The target is a DUF1569 domain-containing protein from Acinetobacter.

Target sequence: MQDMTSIQNLAQFKQFLMAQQGKTAQTLHWTLAQICEHCAQTILCSMQGYPTLKPLWFRHSIGALILKIFLFRGKMSHNLQAPLVGAKPIEINAQSAIDVLLQSIAQFQSYQGMLQPHFIFGQMSHADYDRYFTLHLKDHFSEVQFCN

Starting antibody Fv, numbered sequentially along each chain: VH: EVQLQESGPSLVKPSQTLSLTCSVTGDSITSDYWSWIRKFPGNKLEYMGYIDYDGGTFYHPSLKSRISITRDTSKNQYYLQLNSVTTEDTATYYCASDDDGVWGAGTTVTVSS VL: DIVLTQSPATLSVTPGDSVSLSCRASQSVLKRLHWYQQKSHESPRLLIKYADVLNSGIPSRFSGSGSGTDFTLSINSVETEDFGMYFCQQDVLAPYTFGGGTKLEIK

Backbone model:
């Protein structure tokens, strides 16, 4: 069964995801391709900027608190059907979608430039983004069942 | 089959507001992302912005202070409003379905005295 | 903004030739790169979506490839109806952007 409880960082999630290449998937709401594309776009925005940001006061107060709660619990729950404003999800074939997500993770892991503020949580270090993306991915992939 | 048709004036004076209508048939405007794109003389294309299924909008940052995209779901139409136009806003304006990649025929708008 | 650079600016060919058109992005666009054809006095026509998916009703002589920053549109055995402008477009992140275009013309 897809047990993700031991996954603590993006490197471990990448290995889990590589093991799923070539498998088919069943999902509850979004397709696997949509999930992968959304998560890849979320990661891309940490390097290139989110198109629409919540107000600065929100990101420094409510947003920062929510992030601290997620990181403290090591568990994230959010609306799994909410796309990013200015970064709409699309559907491509599942094989290509997993490859796209893997590429975005690798790009983030090697990125040495200035990271952009998250649209809700504001400024994050590379380490905080790694933890956040791991939780975000685990939450979305909780609706995915790989087969074969 | 989705079809889009632009309508509005072909001539607008500087400092006035450009208003265009896109009439959509073959699909509901609550089921896609609906955009405005313009083509300048010299073939440069600029994506101006969109309105989504819920009426949320995104605008190109260079236009954000002047642009408004709205809709009327009962008429299955969406609209472009561009304030304080200059001669640099002279272009062919297209409406488009982002998911289907289908564009209207385009309407040429000239901004001049 | 993500800049899309198309090359060459003009490509002169004889019908029957096979050609490749290039689009390079300044930042990763994943696979969110689309190809349009625009002939004189017509609206743009979507050819290839998501880098490599042929749009419905488009002849199979058109194909696309690439991911990330480097993309190619290929036309196998150009026909007289294929002459015109070709644009790439990204919609991975707003503001969505277009390339400057490649003019495909008869030699």
């Amino acid at each position: 069964m897809q047990d993700m409880t031991s996954i603590q960082n993006l490197a471990q999630f990448k290995q889990f995801l590589m093991a799923q290449q070539g498998k088919t998937a069943q999902t509850l709401h979004w397709t696997l391709a949509q999930i992968c594309e959304h998560c890849a776009q979320t990661i891309l925005c940490s390097m290139q900027g989110y198109p629409t940001l919540k107000p600065l006061w929100f990101r420094h107060s409510i947003g920062a608190l929510i992030l601290k709660i997620f990181l403290f619990r090591g568990k994230m729950s959010h609306n799994l059907q909410a796309p990013l404003v200015g970064a709409k999800p699309i559907e491509i074939n599942a094989q290509s979608a997993i490859d796209v997500l893997l590429q975005s993770i690798a790009q983030f892991q090697s990125y040495q430039g200035m990271l952009q503020p998250h649209f809700i949580f504001g400024q994050m270090s590379h380490a905080d983004y790694d933890r956040y993306f791991t939780l975000h991915l685990k939450d979305h992939f909780s609706e995915v069942q790989f087969c074969n | 089959e989705v079809q889009l048709q632009e309508s509005g004036p072909s001539l607008v004076k500087p400092s006035q507001t450009l208003s265009l209508t896109c009439s959509v048939t073959g699909d509901s405007i609550t089921s896609d992302y609906w955009s405005w794109i313009r083509k300048f003389p010299g073939n440069k294309l600029e994506y101006m912005g969109y309105i989504d299924y819920d009426g949320g909008t995104f605008y190109h940052p260079s236009l954000k202070s002047r642009i408004s995209i709205t809709r009327d779901t009962s008429k299955n139409q969406y609209y472009l409003q561009l304030n304080s136009v200059t001669t640099e806003d002279t272009a062919t304006y297209y409406c488009a379905s982002d998911d289907d990649g289908v564009w209207g025929a385009g309407t040429t708008v000239t901004v001049s005295s | 903004d993500i800049v899309l650079t198309q090359s060459p600016a003009t490509l002169s060919v004889t019908p029957g030739d096979s050609v490749s058109l290039s689009c390079r992005a300044s930042q990763s666009v994943l696979k969110r790169l689309h190809w349009y054809q625009q002939k004189s006095h017509e609206s743009p026509r979507l050819l290839i979506k998501y880098a490599d998916v042929l749009n419905s009703g488009i002849p199979s002589r058109f194909s696309g490839s690439g991911s990330g920053t480097d993309f190619t549109l290929s036309i196998n055995s150009v026909e007289t109806e294929d002459f015109g402008m070709y644009f790439c477009q990204q919609d991975v992140l707003a503001p969505y952007t277009f390339g400057g275009g490649t003019k495909l013309e008869i030699k």

Every structure here is a model, and every statement about binding comes from a computed assessment of the interface, with nothing measured.

We begin with VL L30→D, which is predicted to bind far worse than the starting design, our first reference. The leucine, in CDR-L1, rests against A40, L44 and V100, a nonpolar patch on the target's helices. With aspartate there, the model cannot place the antibody reliably. Burying a carboxylate means stripping away its water, and this patch probably offers nothing in return. We keep the leucine.

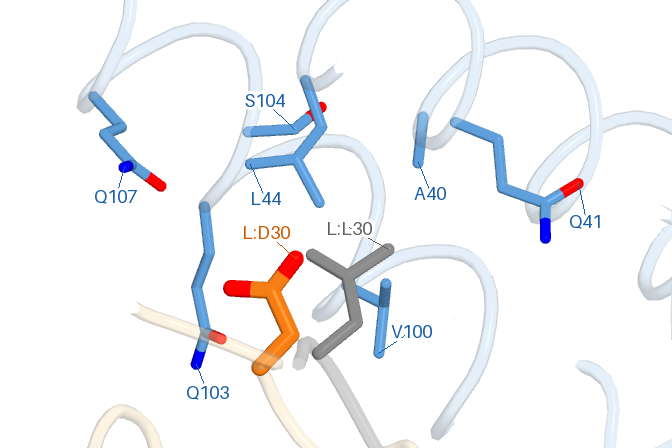
VL L30→D beside the target's A40, L44 and V100, with the old side chain in gray, the new one in orange and target residues in blue. Throughout, dashed lines are the polar contacts of just the one model drawn; some don't hold up in repeat predictions, and the text doesn't count them.

The next mutant, VL A51→G + VL L93→M + VL A94→E, scores above the reference and replaces it. VL position 51, in CDR-L2, has no lasting contact before or after. In CDR-L3, VL L93 lay against the target's L44, C45 and P51, whereas the methionine only grazes C45 and G49. VL A94 had a backbone hydrogen bond to target G86, and the glutamate finds no regular partner.

So where might the gain come from? The whole antibody shifts. VH Y50 loses its hydrogen bond to target G86, and VL V92 leaves target L44. But VL K49 forms a salt bridge with target E91, and VL Y50 meets that same residue while hydrogen bonding to the backbone of target P89. A closer hold on this loop may be the benefit, though we cannot assign it to any one change.

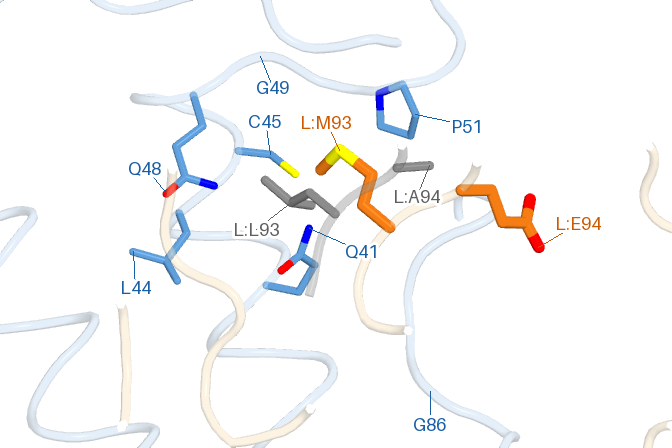
VL L93→M and VL A94→E, shown with target residues including L44, C45, P51 and G86.

VH F58→L + VL V92→F is predicted to be beneficial, and this mutant becomes the reference. VH position 58, in CDR-H2, goes from no stable contact to brushing target G86. In CDR-L3, the valine hardly reached target Q41, and the larger phenylalanine now lies against it. Meanwhile VH Y33 picks up target P89, and target K88 trades its salt bridges with VH D98 and VL D91 for one with VH D99. The ring plausibly covers the helix better, but the two changes are not tested separately.

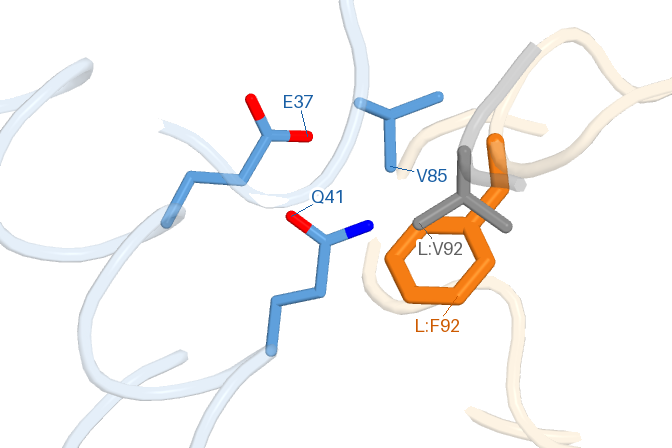
VL V92→F with the target's E37, Q41 and V85.

Now take VH Y33→L + VL R32→H + VL Y96→F, which scores far below the reference and is dropped. VH Y33, in CDR-H1, lay against the target's K88 and P89, and VL Y96, in CDR-L3, just reached target A87. VL R32, in CDR-L1, did more: it formed a salt bridge with target E37, hydrogen bonded to the backbone of target K88 and leaned on target I90. The mutant has no dependable binding pose. A short, mostly neutral histidine is unlikely to do all those jobs, although any of the three changes could contribute.

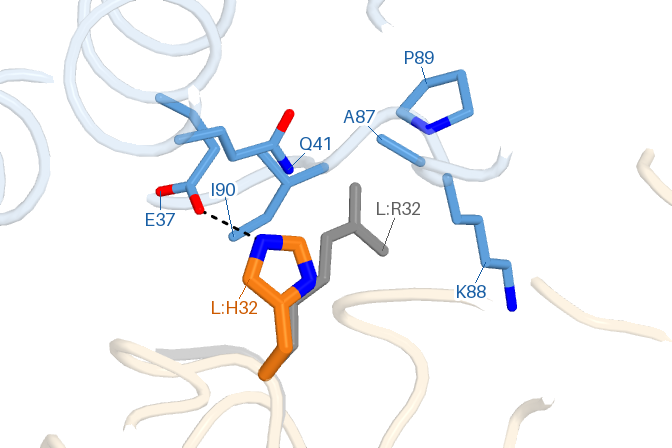
VL R32→H among target residues including E37, K88 and I90.

VL P95→Q is predicted to bind better, and we carry it forward as the reference. Neither residue at this CDR-L3 position makes a sustained contact with the target. Look instead two residues back, where VL M93 now settles against the target's Q41, C45 and P51. VH Y33 lets go of target P89. Proline restricts the backbone, so removing it may allow the loop to seat its methionine more fully.

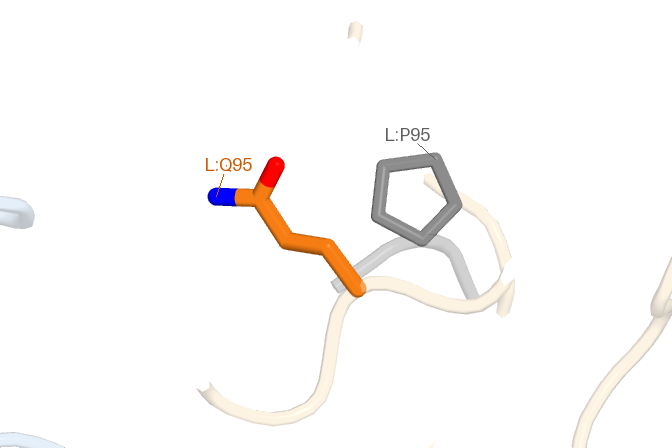
VL P95→Q, with no target residue near enough to be drawn.

With VH D98→P + VL Y50→H, the mutant is predicted to bind worse, so the reference stands. In that reference VH D98, in CDR-H3, is again paired with target K88. Proline removes the salt bridge, though VL D91 and VL Y96 step in to engage the lysine. In CDR-L2, the histidine keeps the tyrosine's contacts with the target's I90, E91 and I92, and adds a hydrogen bond to the E91 backbone. The cost could lie in the lost charge, a stiffer CDR-H3 or the smaller ring.

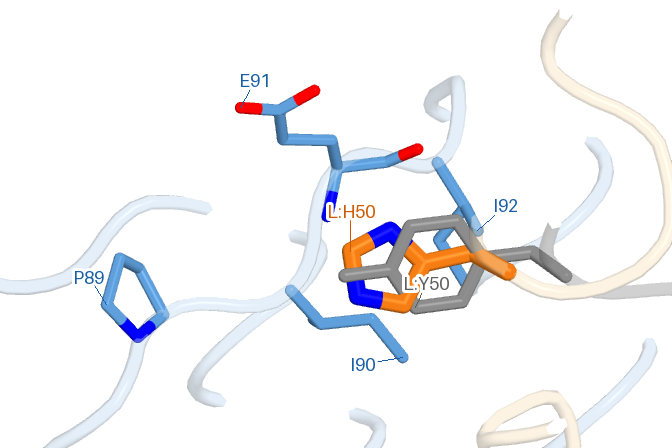
VL Y50→H beside the target's P89, I90, E91 and I92.

VL Y50→L is predicted to be strongly deleterious, and the tyrosine stays. Notice that leucine touches the same three target residues, I90, E91 and I92. The differences appear elsewhere: VH D99 loses its salt bridge to target K88, VL M93 loses target C45, and VL Y96 comes against the lysine. My inference is that a broad, flat ring positions this target loop in a way a branched side chain cannot. Touching the same neighbours does not guarantee the same fit.

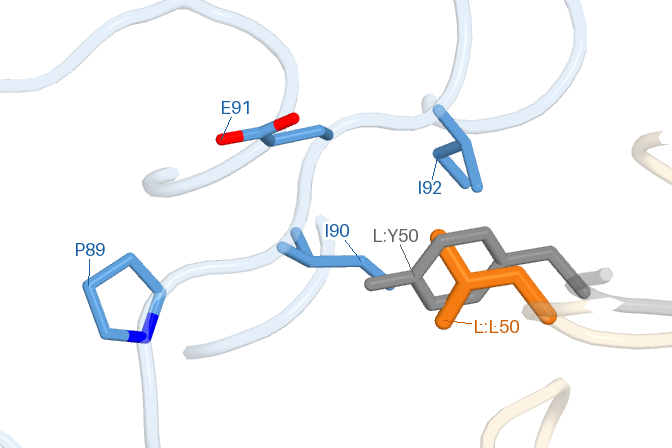
VL Y50→L with the target loop from P89 to I92.

The mutant VL R32→I scores far below the reference and is set aside. The arginine linked E37 on a target helix to K88 and I90 on a target loop, and with isoleucine no credible pose emerges. Isoleucine has no charge, no side-chain hydrogen bond donor and much less reach. This time the change is alone, so losing the arginine is enough to unsettle the modelled complex.

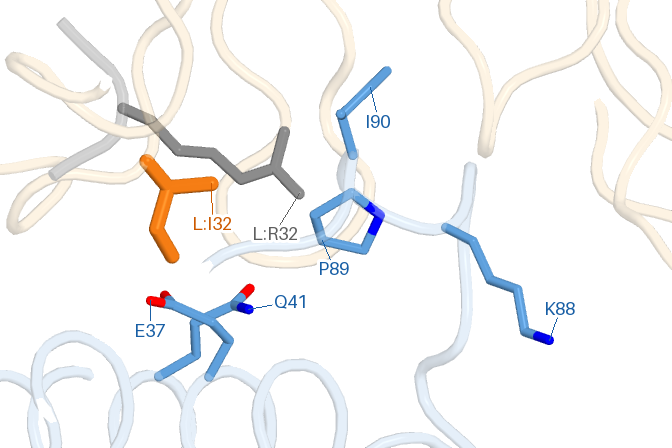
VL R32→I, shown with target residues including E37, K88 and I90.

For VL K31→M, the prediction is worse binding, and we retain the lysine. Both side chains at this CDR-L1 position lie against target V100, and the one loss is remote, between VL M93 and target C45. The contacts do not really explain this result. A more hydrophobic residue beside a valine is not automatically an improvement.

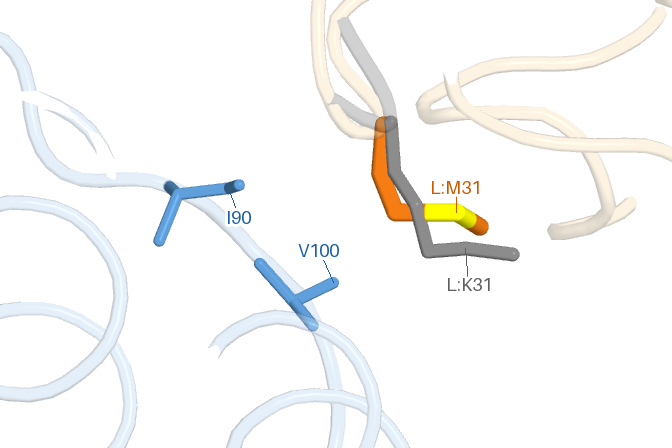
VL K31→M near the target's I90 and V100.

VH D99→Y is predicted to be neutral, leaving the reference unchanged. This CDR-H3 aspartate formed a salt bridge with target K88, but it also sat near the like charge of target E91. Tyrosine gives up both the attraction and the repulsion, and rests on E91 instead. The lysine then gains a salt bridge from VL D91 and a hydrogen bond from VL Y96. Gains and losses seem to cancel, with VH D98 still in place.

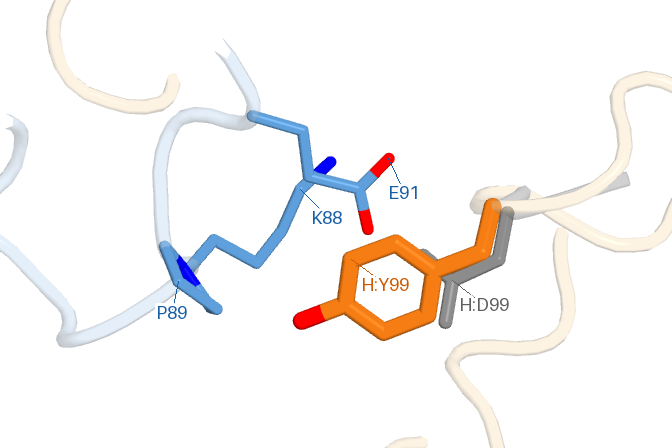
VH D99→Y with the target's K88, P89 and E91.

Next comes VH D98→N + VL D91→G + VL F92→L, which is predicted to bind far worse and is not kept. The asparagine only skims target K88, where the aspartate made a salt bridge. VL position 91, in CDR-L3, has no consistent contact either way, but we have seen its aspartate stand in as a partner for that lysine. At VL position 92, phenylalanine covered both Q41 and L44 of the target, and leucine holds only Q41, which VL L30 now also touches. Removing two acids and shrinking the contact with the helix could both matter, and we cannot divide the blame.

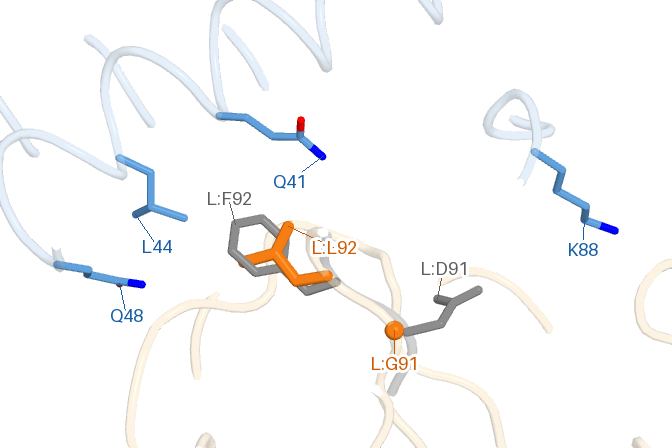
VL F92→L and VL D91→G, shown with the target's Q41, L44, Q48 and K88.

VL R32→M scores far below the reference, so the arginine remains. Here we do get a pose, and methionine still lies against target E37. But the salt bridge is gone, along with the hydrogen bond to the target K88 backbone and the contact with target I90. VH D99 also loses its pairing with K88. New hydrogen bonds from VL E94 to the target G86 backbone and from VL Y96 to K88 do not compensate. Taken with isoleucine and histidine, this suggests the site needs the charged, hydrogen-bonding tip of arginine as well as its length.

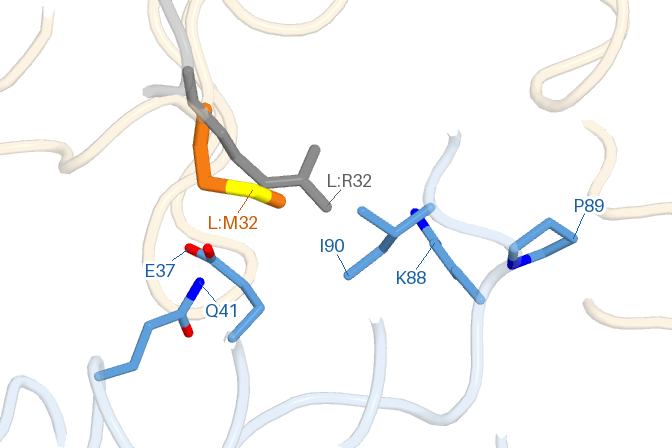
VL R32→M among target residues including E37, K88 and I90.

VH Y33→W is predicted to bind about as well as the reference, which we keep. The tyrosine lay along target K88, and tryptophan does the same while extending to target A87. In exchange, VL E94 loses contact with target V85. Either ring appears able to support the lysine, and the extra bulk brings no net gain.

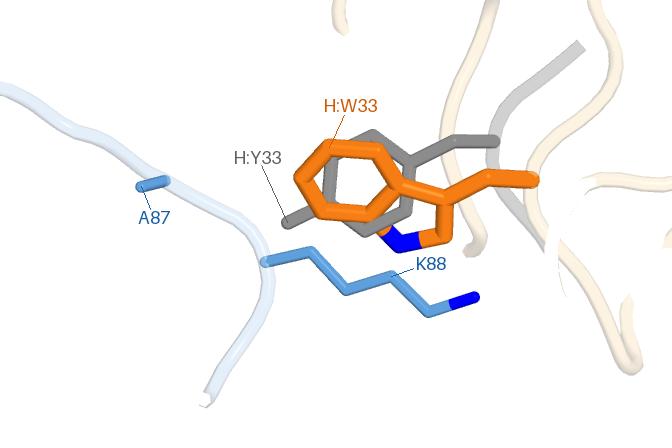
VH Y33→W beside the target's A87 and K88.

The mutant VL F92→V + VL M93→F + VL E94→G is predicted to be deleterious and is not adopted. Valine loses target L44 and scarcely meets target Q41. Phenylalanine at VL position 93 keeps the methionine's contacts with the target's Q41, C45, P51 and V85, but misses L84. VL E94, which in the reference runs along the target's V85, G86 and A87 and hydrogen bonds to the K88 backbone, gives way to a glycine with no lasting contact. VH Y33 regains target P89, yet all three CDR-L3 positions lose something, and the decline may be shared among them.

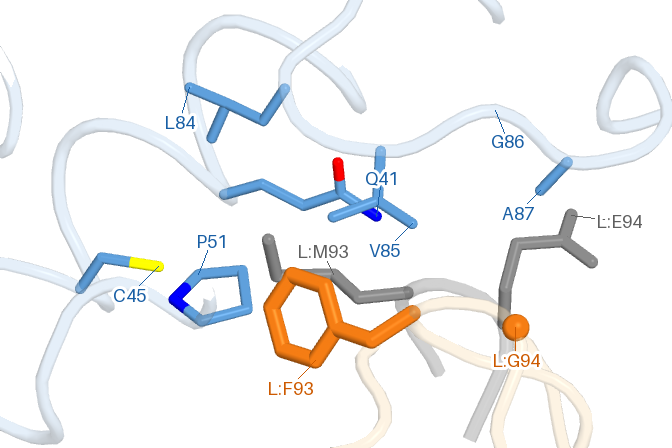
VL M93→F and VL E94→G, shown with the target's Q41, C45, P51 and the stretch from L84 to A87.

The best design overall is therefore the reference established by VL P95→Q. It carries VH F58→L + VL A51→G + VL V92→F + VL L93→M + VL A94→E + VL P95→Q. It is predicted to bind far better than the starting design, and its interface is modelled with confidence.

Its sequence: VH: EVQLQESGPSLVKPSQTLSLTCSVTGDSITSDYWSWIRKFPGNKLEYMGYIDYDGGTLYHPSLKSRISITRDTSKNQYYLQLNSVTTEDTATYYCASDDDGVWGAGTTVTVSS VL: DIVLTQSPATLSVTPGDSVSLSCRASQSVLKRLHWYQQKSHESPRLLIKYGDVLNSGIPSRFSGSGSGTDFTLSINSVETEDFGMYFCQQDFMEQYTFGGGTKLEIK

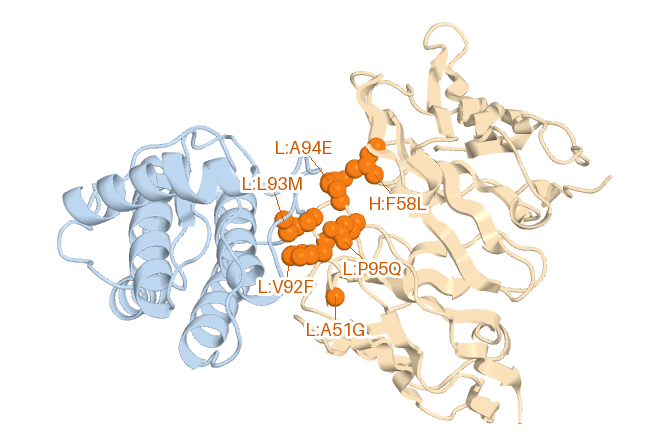
The whole final complex, with the target in pale blue, the binder in pale orange and the side chains that differ from the start as orange spheres.

So what does this target want? The predictions favor a binder that holds its helices and the neighbouring loop together, mainly through the light chain. That means arginine at VL 32 to connect the target's E37 with its K88 backbone, leucine at VL 30 for the nonpolar patch of A40, L44 and V100, and tyrosine at VL 50 against target residues I90 to I92. Lysine is preferred to methionine at VL 31.

In CDR-L3, they favor glutamine over proline at VL 95. They also favor phenylalanine, methionine and glutamate at VL 92 to 94, spanning the helix and loop, though those three are supported only by combined changes. Around target K88, they favor an aromatic ring at VH 33 and nearby acid, with VH D98 retained and VH D99 replaceable by tyrosine.

What they warn against is an acid on the nonpolar patch, a hydrophobic substitute for VL R32, an aliphatic residue in place of VL Y50, and combinations that trim CDR-L3 side chains or strip away the acids around target K88.